Student: A leucine sits in a loop at this site, with a lysine close by on either side. The protein is a putative glutamine amidotransferase from Meiothermus luteus, and the binder is a nanobody.

Target: MDPRHYGETPHPKLGEVSPERDAHELFLARYAAEKGLPTLGVCRGVQVMNVALGGSLHQDLPAQGFADAGHYQKSPPPALAHSLRQVAESPLARLFPEGFPVNSYHHQGIKALGKDLKPIAVAPDGLVEAVMLEDHPFFLGVQWHPELLQDHWALFGLLGR

Starting nanobody: QVQLVESGGGLVQAGGSLRLSCAVSGRTSSIYVMGWFRQAPGKEREFVATIYSSRDVTLYADSVKGRFTISRDTAKNMVFLQMNSLKIEDTALYYCAVGIREDGRYYGFGYDMAYWGQGTQVTVSS

Tutor: Numbering runs sequentially along each chain, without an antibody scheme. All structures and binding changes here come from a model's predictions, not from measurement. Each mutant is compared with the reference, the best design so far.

Student: What do p.Ser54Val in CDR2 and p.Arg105Asn and p.Phe109Tyr in CDR3 do? The starting nanobody has no reliable placement, so their original contacts are unknown.

Tutor: Together they are expected to hurt. The mutant also lacks a dependable pose, so contacts cannot explain why.

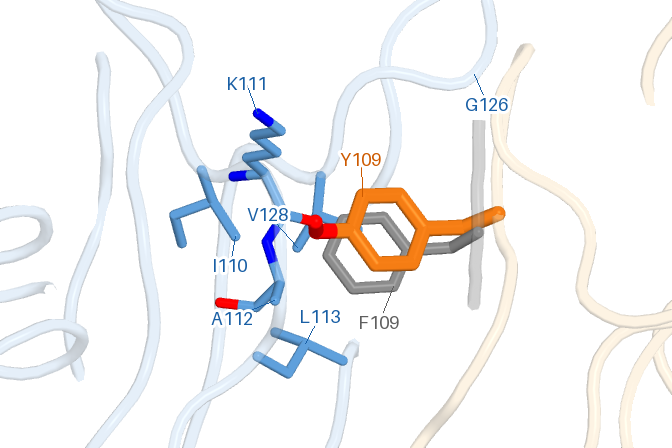
Substitution p.Phe109Tyr near target Leu113 and Val128, with the old side chain gray, the new one orange and target residues blue. Only one of the repeated predictions is pictured each time, with dashes for its possible hydrogen bonds; the discussion ignores those that don't recur across predictions.

Student: And p.Ser54Ala, p.Val57Thr and p.Phe109Met, from the same start?

Tutor: These are predicted to be advantageous, and the mutant becomes the reference. In CDR2, Ala54 rests on target Ala88, while Thr57 lies against target Arg85 and Val87 and hydrogen-bonds to the Gln86 backbone. Met109 meets target Leu113. The added hydroxyl and nonpolar packing may both contribute, but their shares are unknown.

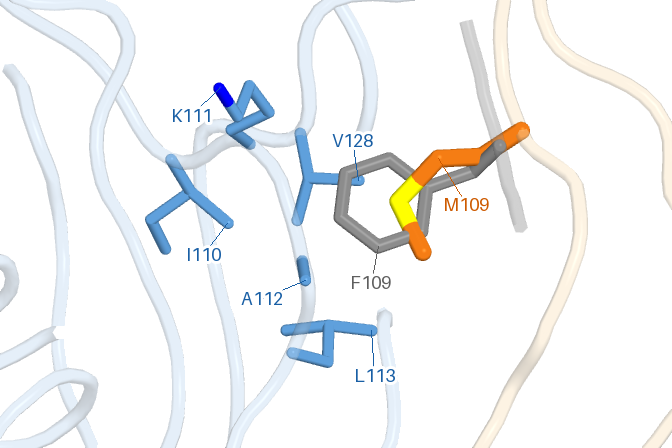
Substitution p.Phe109Met near target Leu113 and Val128.

Student: What about p.Tyr32Phe with p.Met109Phe? Tyr32, in CDR1, only grazes target Pro119, and Met109 has that leucine contact.

Tutor: The pair is predicted to be tolerated, leaving the reference unchanged. Phe32 still grazes Pro119, Phe109 reaches target Leu113, Pro119 and Val128, and binder Leu59 picks up target Pro124. Extra contacts need not bring a gain.

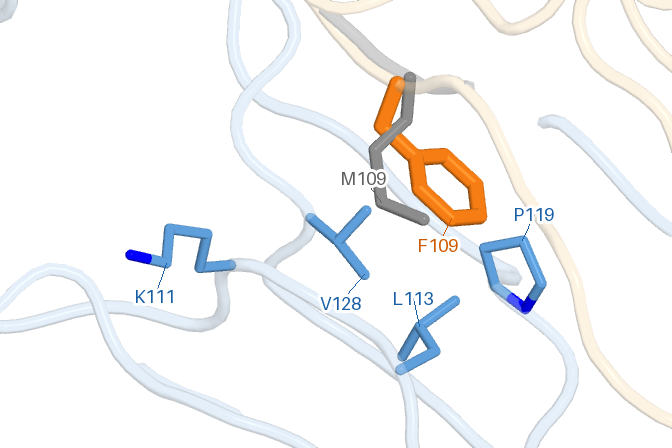
Substitution p.Met109Phe beside target Leu113, Pro119 and Val128.

Student: How about p.Arg55Asn, p.Thr58Gln and p.Tyr106Trp? Arg55 lies on target Val87 and Ala88 and forms a salt bridge with Glu89. Thr58's backbone hydrogen-bonds to target Arg85, and Tyr106 covers target Leu113, Leu117, Lys118 and Pro119.

Tutor: The combination is expected to hurt. Asn55 touches Val87 and bonds to the target's Gln86 backbone, but loses the salt bridge. Gln58 keeps its bond, and Trp106 trades packing on Leu117 for a bond to its backbone. The lost charge pair is a plausible cause, though it is not isolated.

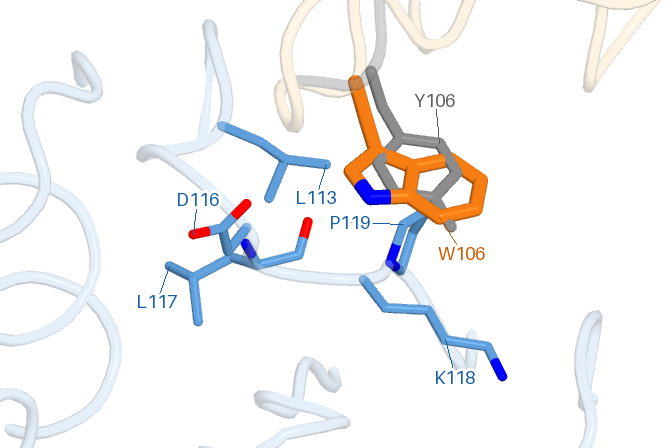
Substitution p.Tyr106Trp beside target Leu113, Leu117, Lys118 and Pro119.

Student: Leu59, in CDR2, nestles against target Arg85 and Val122. What does p.Leu59Lys do?

Tutor: It is predicted to be severely damaging, with no reliable pose left. Lysine probably suits neither neighbor, bringing a charge to the nonpolar valine and repelling the arginine.

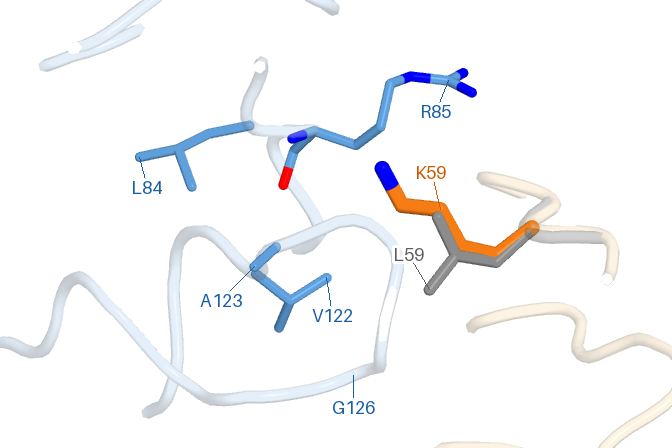
Substitution p.Leu59Lys near target Arg85 and Val122, with the mutant laid onto the earlier pose.

Student: And p.Thr58Ile with p.Gly104Asp? Both old residues bond through their backbones, Thr58 to target Arg85 and Gly104 to the backbone of target Asp116.

Tutor: Expect them to hurt badly. The model no longer places the nanobody with confidence. Aspartate might repel Asp116 or disturb a turn that needs glycine, but the isoleucine could also be responsible.

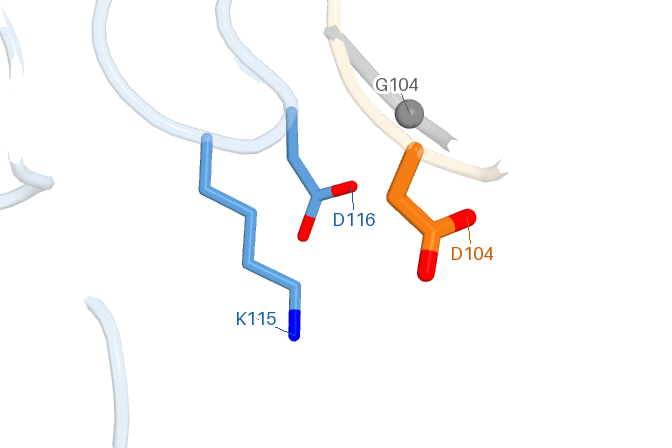
Substitution p.Gly104Asp near target Lys115 and Asp116.

Student: Arg105 bonds to the backbone of target Leu113 and leans on Lys115. What if p.Arg105Asp reverses its charge?

Tutor: That is predicted to be damaging. Asp105 forms a salt bridge with Lys115 and bonds to the backbone of target Asp116, but sits near that residue's negative charge. Binder Tyr32 settles on target Pro119, while binder Asp103 and Gly104 lose their backbone bonds and Ala54 leaves target Ala88. These losses seem to outweigh the new bridge.

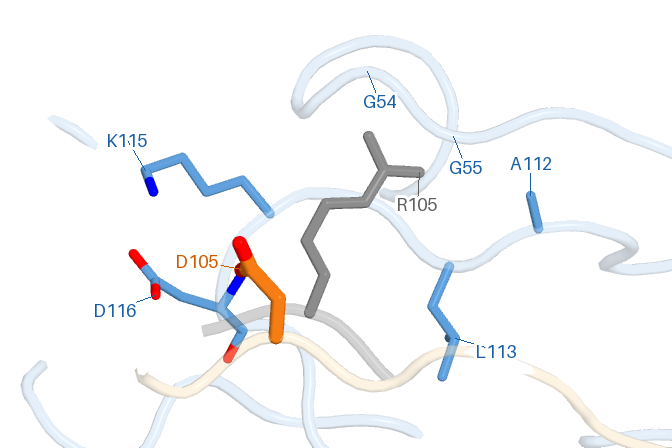
Substitution p.Arg105Asp near target Leu113, Lys115 and Asp116.

Student: Ala54 touches target Ala88. How does p.Ala54Leu fare?

Tutor: It is expected to hurt greatly, and no dependable pose remains. There is probably too little room for leucine against this loop.

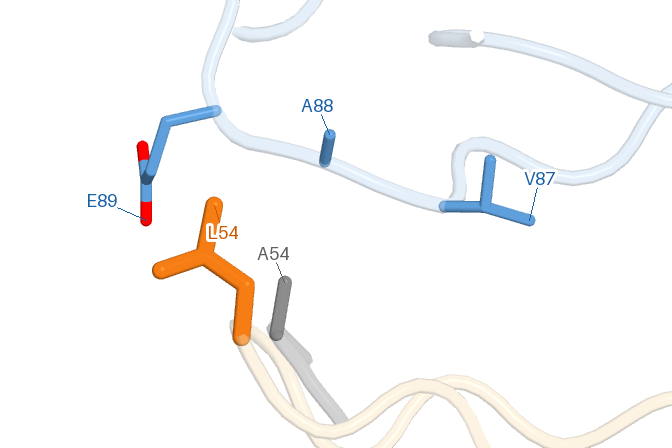
Substitution p.Ala54Leu near target Val87, Ala88 and Glu89.

Student: What of p.Tyr106Leu and p.Tyr111Lys? Tyr106 covers the patch around target Leu113 and Pro119, while Tyr111 just brushes target Asp125.

Tutor: Together they are predicted to be highly damaging, and the placement becomes uncertain. Leucine may cover the patch less well than a ring, though the lysine's effect cannot be separated.

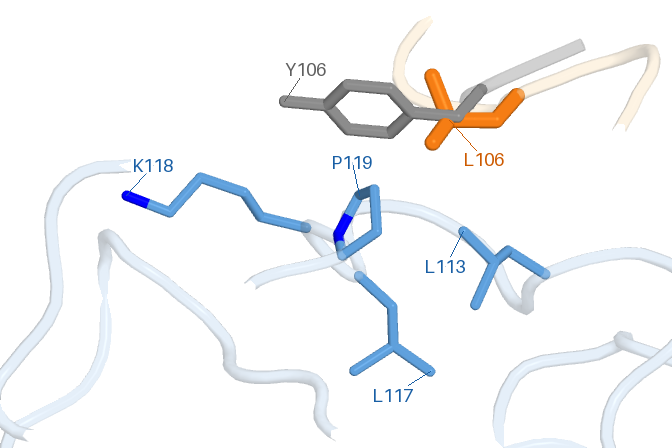
Substitution p.Tyr106Leu near target Leu113, Leu117, Lys118 and Pro119.

Student: Asp103's backbone bonds to target Lys115. What happens with p.Asp103Glu?

Tutor: It is predicted to be tolerated, and the reference stays. The bond persists, and binder Tyr32 now rests on target Pro119. A backbone contact presumably cares little about a slightly longer side chain.

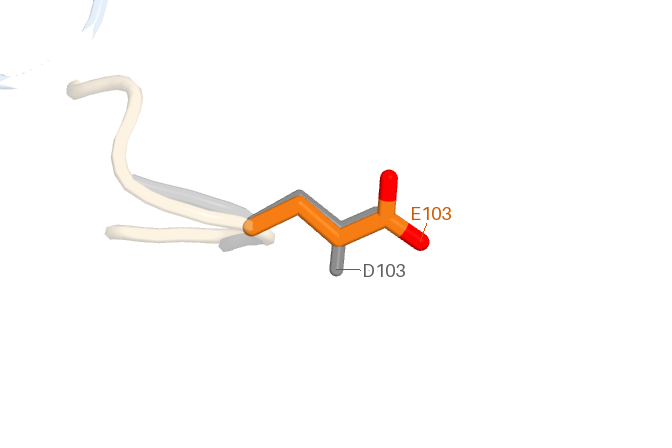
Substitution p.Asp103Glu, with no target residue close enough to draw.

Student: Gly110, in CDR3, hardly reaches target Gly126. What about p.Gly110Met?

Tutor: This one is expected to help and is carried into the reference. Met110 lies against target Asp125 and Gly126, probably covering loop surface that glycine leaves bare.

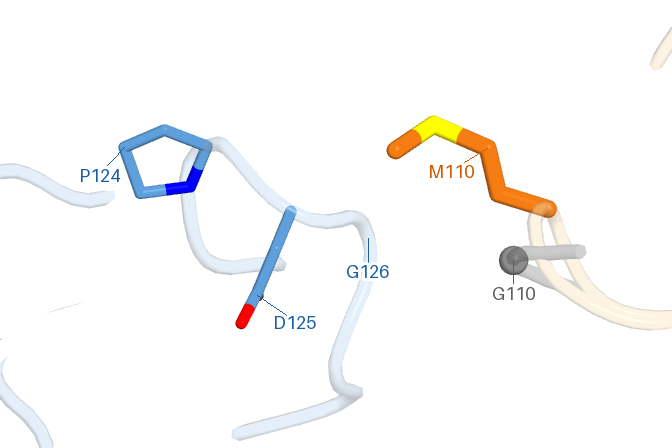
Substitution p.Gly110Met beside target Pro124, Asp125 and Gly126.

Student: And p.Tyr32Asn with p.Arg55Tyr? Tyr32 skims target Pro119, and Arg55 contacts target Val87, Ala88 and Glu89.

Tutor: The pair is predicted to be very damaging, without a trustworthy pose. Tyrosine cannot replace the salt bridge to Glu89, which may matter, although position 32 changes too.

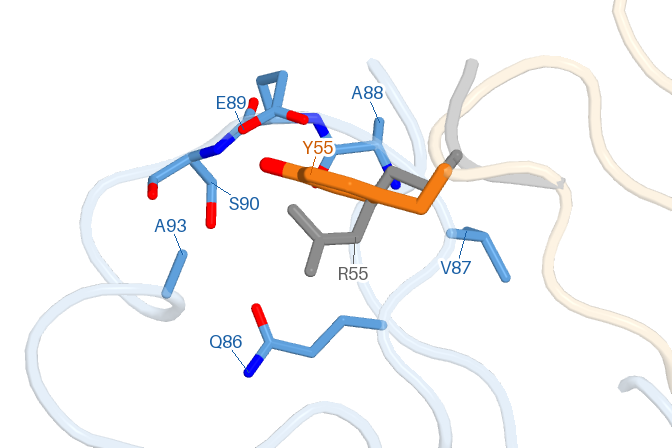
Substitution p.Arg55Tyr near target Val87, Ala88 and Glu89, with the mutant laid onto the earlier pose.

Student: With Met110 against target Asp125 and Gly126, what does p.Met110Gln do?

Tutor: It is expected to hurt. Gln110 stays on Gly126 and swaps packing on Asp125 for a bond to its backbone. Since the two side chains are similar in length, nonpolar character seems to be what counts.

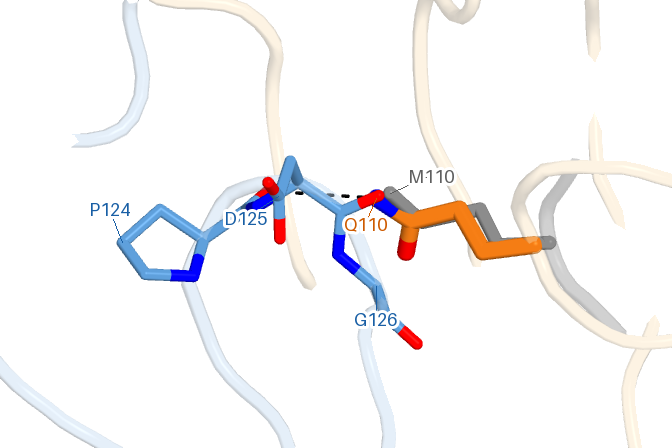
Substitution p.Met110Gln beside target Pro124, Asp125 and Gly126.

Student: How about p.Tyr32Phe with p.Tyr111Pro? Tyr32 grazes target Pro119. In this reference, Tyr111 rests on target His58 and Phe66 and bonds to the backbone of target Lys111.

Tutor: They are predicted to be advantageous, and both enter the reference. Phe32 still grazes Pro119, Pro111 only brushes Phe66, and Met110 loses its packing on target Asp125, so contacts do not explain the gain. Proline might stiffen CDR3 in a useful shape, but neither substitution appears alone.

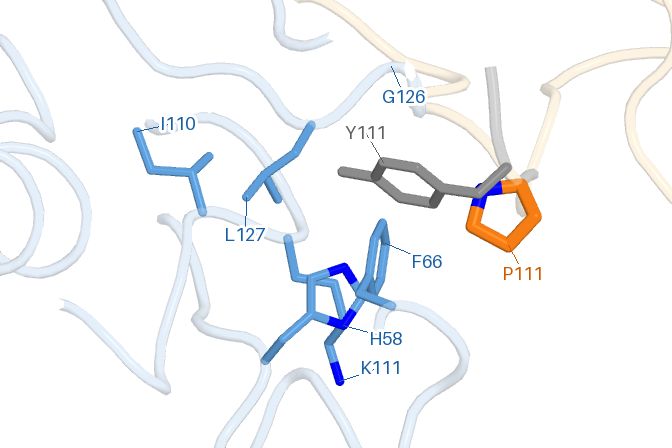
Substitution p.Tyr111Pro near target His58, Phe66 and Lys111.

Student: Ile100, in CDR3, has no consistent target contact. What about p.Ile100Val?

Tutor: The prediction is that it is tolerated, so the reference holds. Valine makes no lasting contact either, which probably explains the indifference.

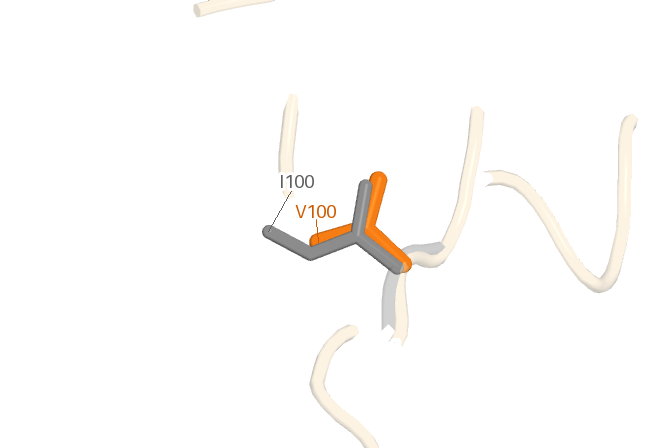
Substitution p.Ile100Val, with no target residue near enough to show.

Student: What follows from p.Tyr52Asn and p.Arg55Lys? Tyr52, in CDR2, sits on target Val87 and Val122. Arg55 lies on Val87 and Ala88 and now bridges to both target Glu89 and Glu98.

Tutor: They are expected to hurt severely, leaving no reliable placement. Keeping the positive charge is not enough here. Asparagine may leave the valines uncovered, or lysine may fail to span both glutamates.

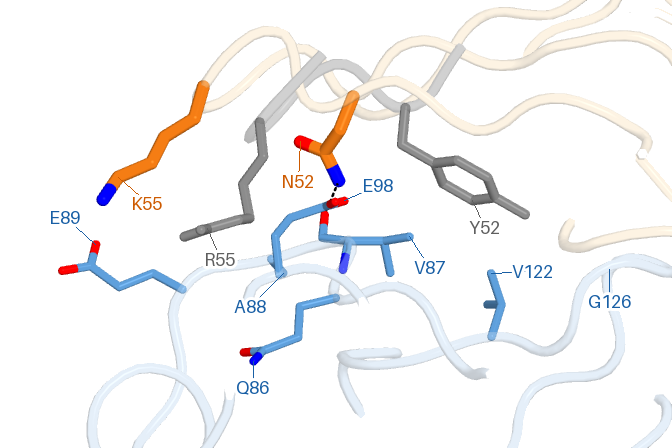
Substitutions p.Arg55Lys and p.Tyr52Asn near target Val87, Glu89, Glu98 and Val122.

Student: And p.Tyr52Phe, p.Gly104Leu and p.Tyr106Phe? Tyr52 sits on those valines, Gly104 pairs backbones with target Asp116, and Tyr106 covers the patch around target Leu113.

Tutor: This set is predicted to be strongly damaging. The nanobody adopts a different pose, with Phe52 on target Leu159, Leu104 grazing target Val42, and Phe106 among target residues including Glu25, Val48 and Met49. Crowding at position 104 or the missing hydroxyls could disfavor the original pose.

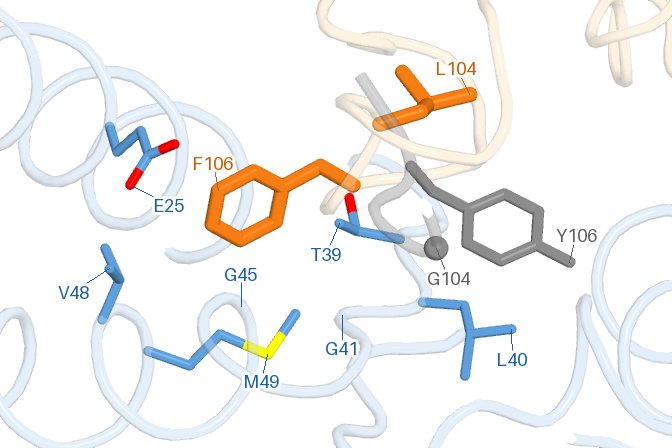
Substitutions p.Tyr106Phe and p.Gly104Leu near target Glu25, Val48 and Met49, with the old binder laid onto the new pose.

Student: What about p.Tyr106Glu, where the ring lies across target Leu113, Leu117, Lys118 and Pro119?

Tutor: It is expected to hurt a great deal, and the pose becomes unreliable. Despite the nearby lysine, this patch apparently wants a broad, uncharged surface against it.

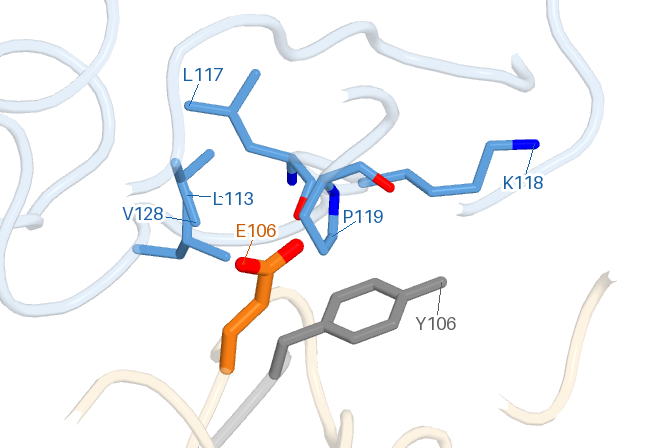
Substitution p.Tyr106Glu near target Leu113, Lys118 and Pro119, with the mutant laid onto the earlier pose.

Student: Which design comes out best overall?

Tutor: The one carrying p.Tyr32Phe, p.Ser54Ala, p.Val57Thr, p.Phe109Met, p.Gly110Met and p.Tyr111Pro. Its predicted binding is far better than the start's, and its interface is modelled with confidence.

Final nanobody: QVQLVESGGGLVQAGGSLRLSCAVSGRTSSIFVMGWFRQAPGKEREFVATIYSARDTTLYADSVKGRFTISRDTAKNMVFLQMNSLKIEDTALYYCAVGIREDGRYYGMMPDMAYWGQGTQVTVSS

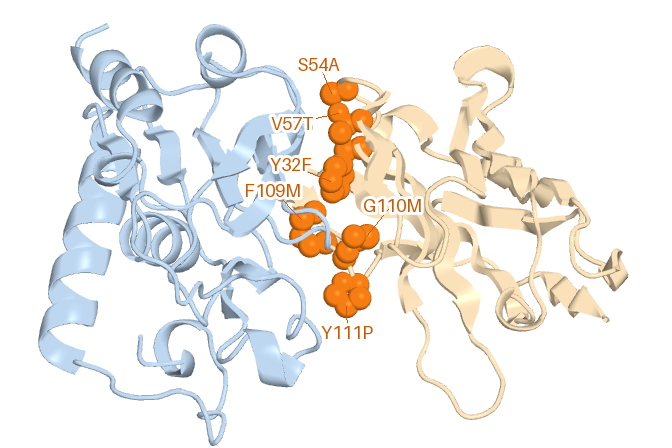
The final complex, with the target pale blue, the binder pale orange and side chains that differ from the start as orange spheres.

Student: So what does this target want from a binder?

Tutor: The predictions favor CDR2 along the target's Arg85 to Glu89 stretch. That means a small residue at binder position 54, Thr57 and the backbone of 58 for hydrogen bonds, and nonpolar Leu59 against target Val122. Tyr52 on the valines and Arg55 reaching the glutamates look worth keeping, though neither is changed alone.

In CDR3, they favor Tyr106 over the target's Leu113 to Pro119 patch, Arg105 bonding to target backbone, and probably glycine at 104. Position 109 appears to accept methionine or phenylalanine, and 110 prefers methionine to glycine or glutamine. Pro111 is favored in company with Phe32, while 100 and 103 allow conservative changes. Avoid bulk at 54, positive charge at 59, and negative charge at 105 or 106, even where a target lysine seems to invite it.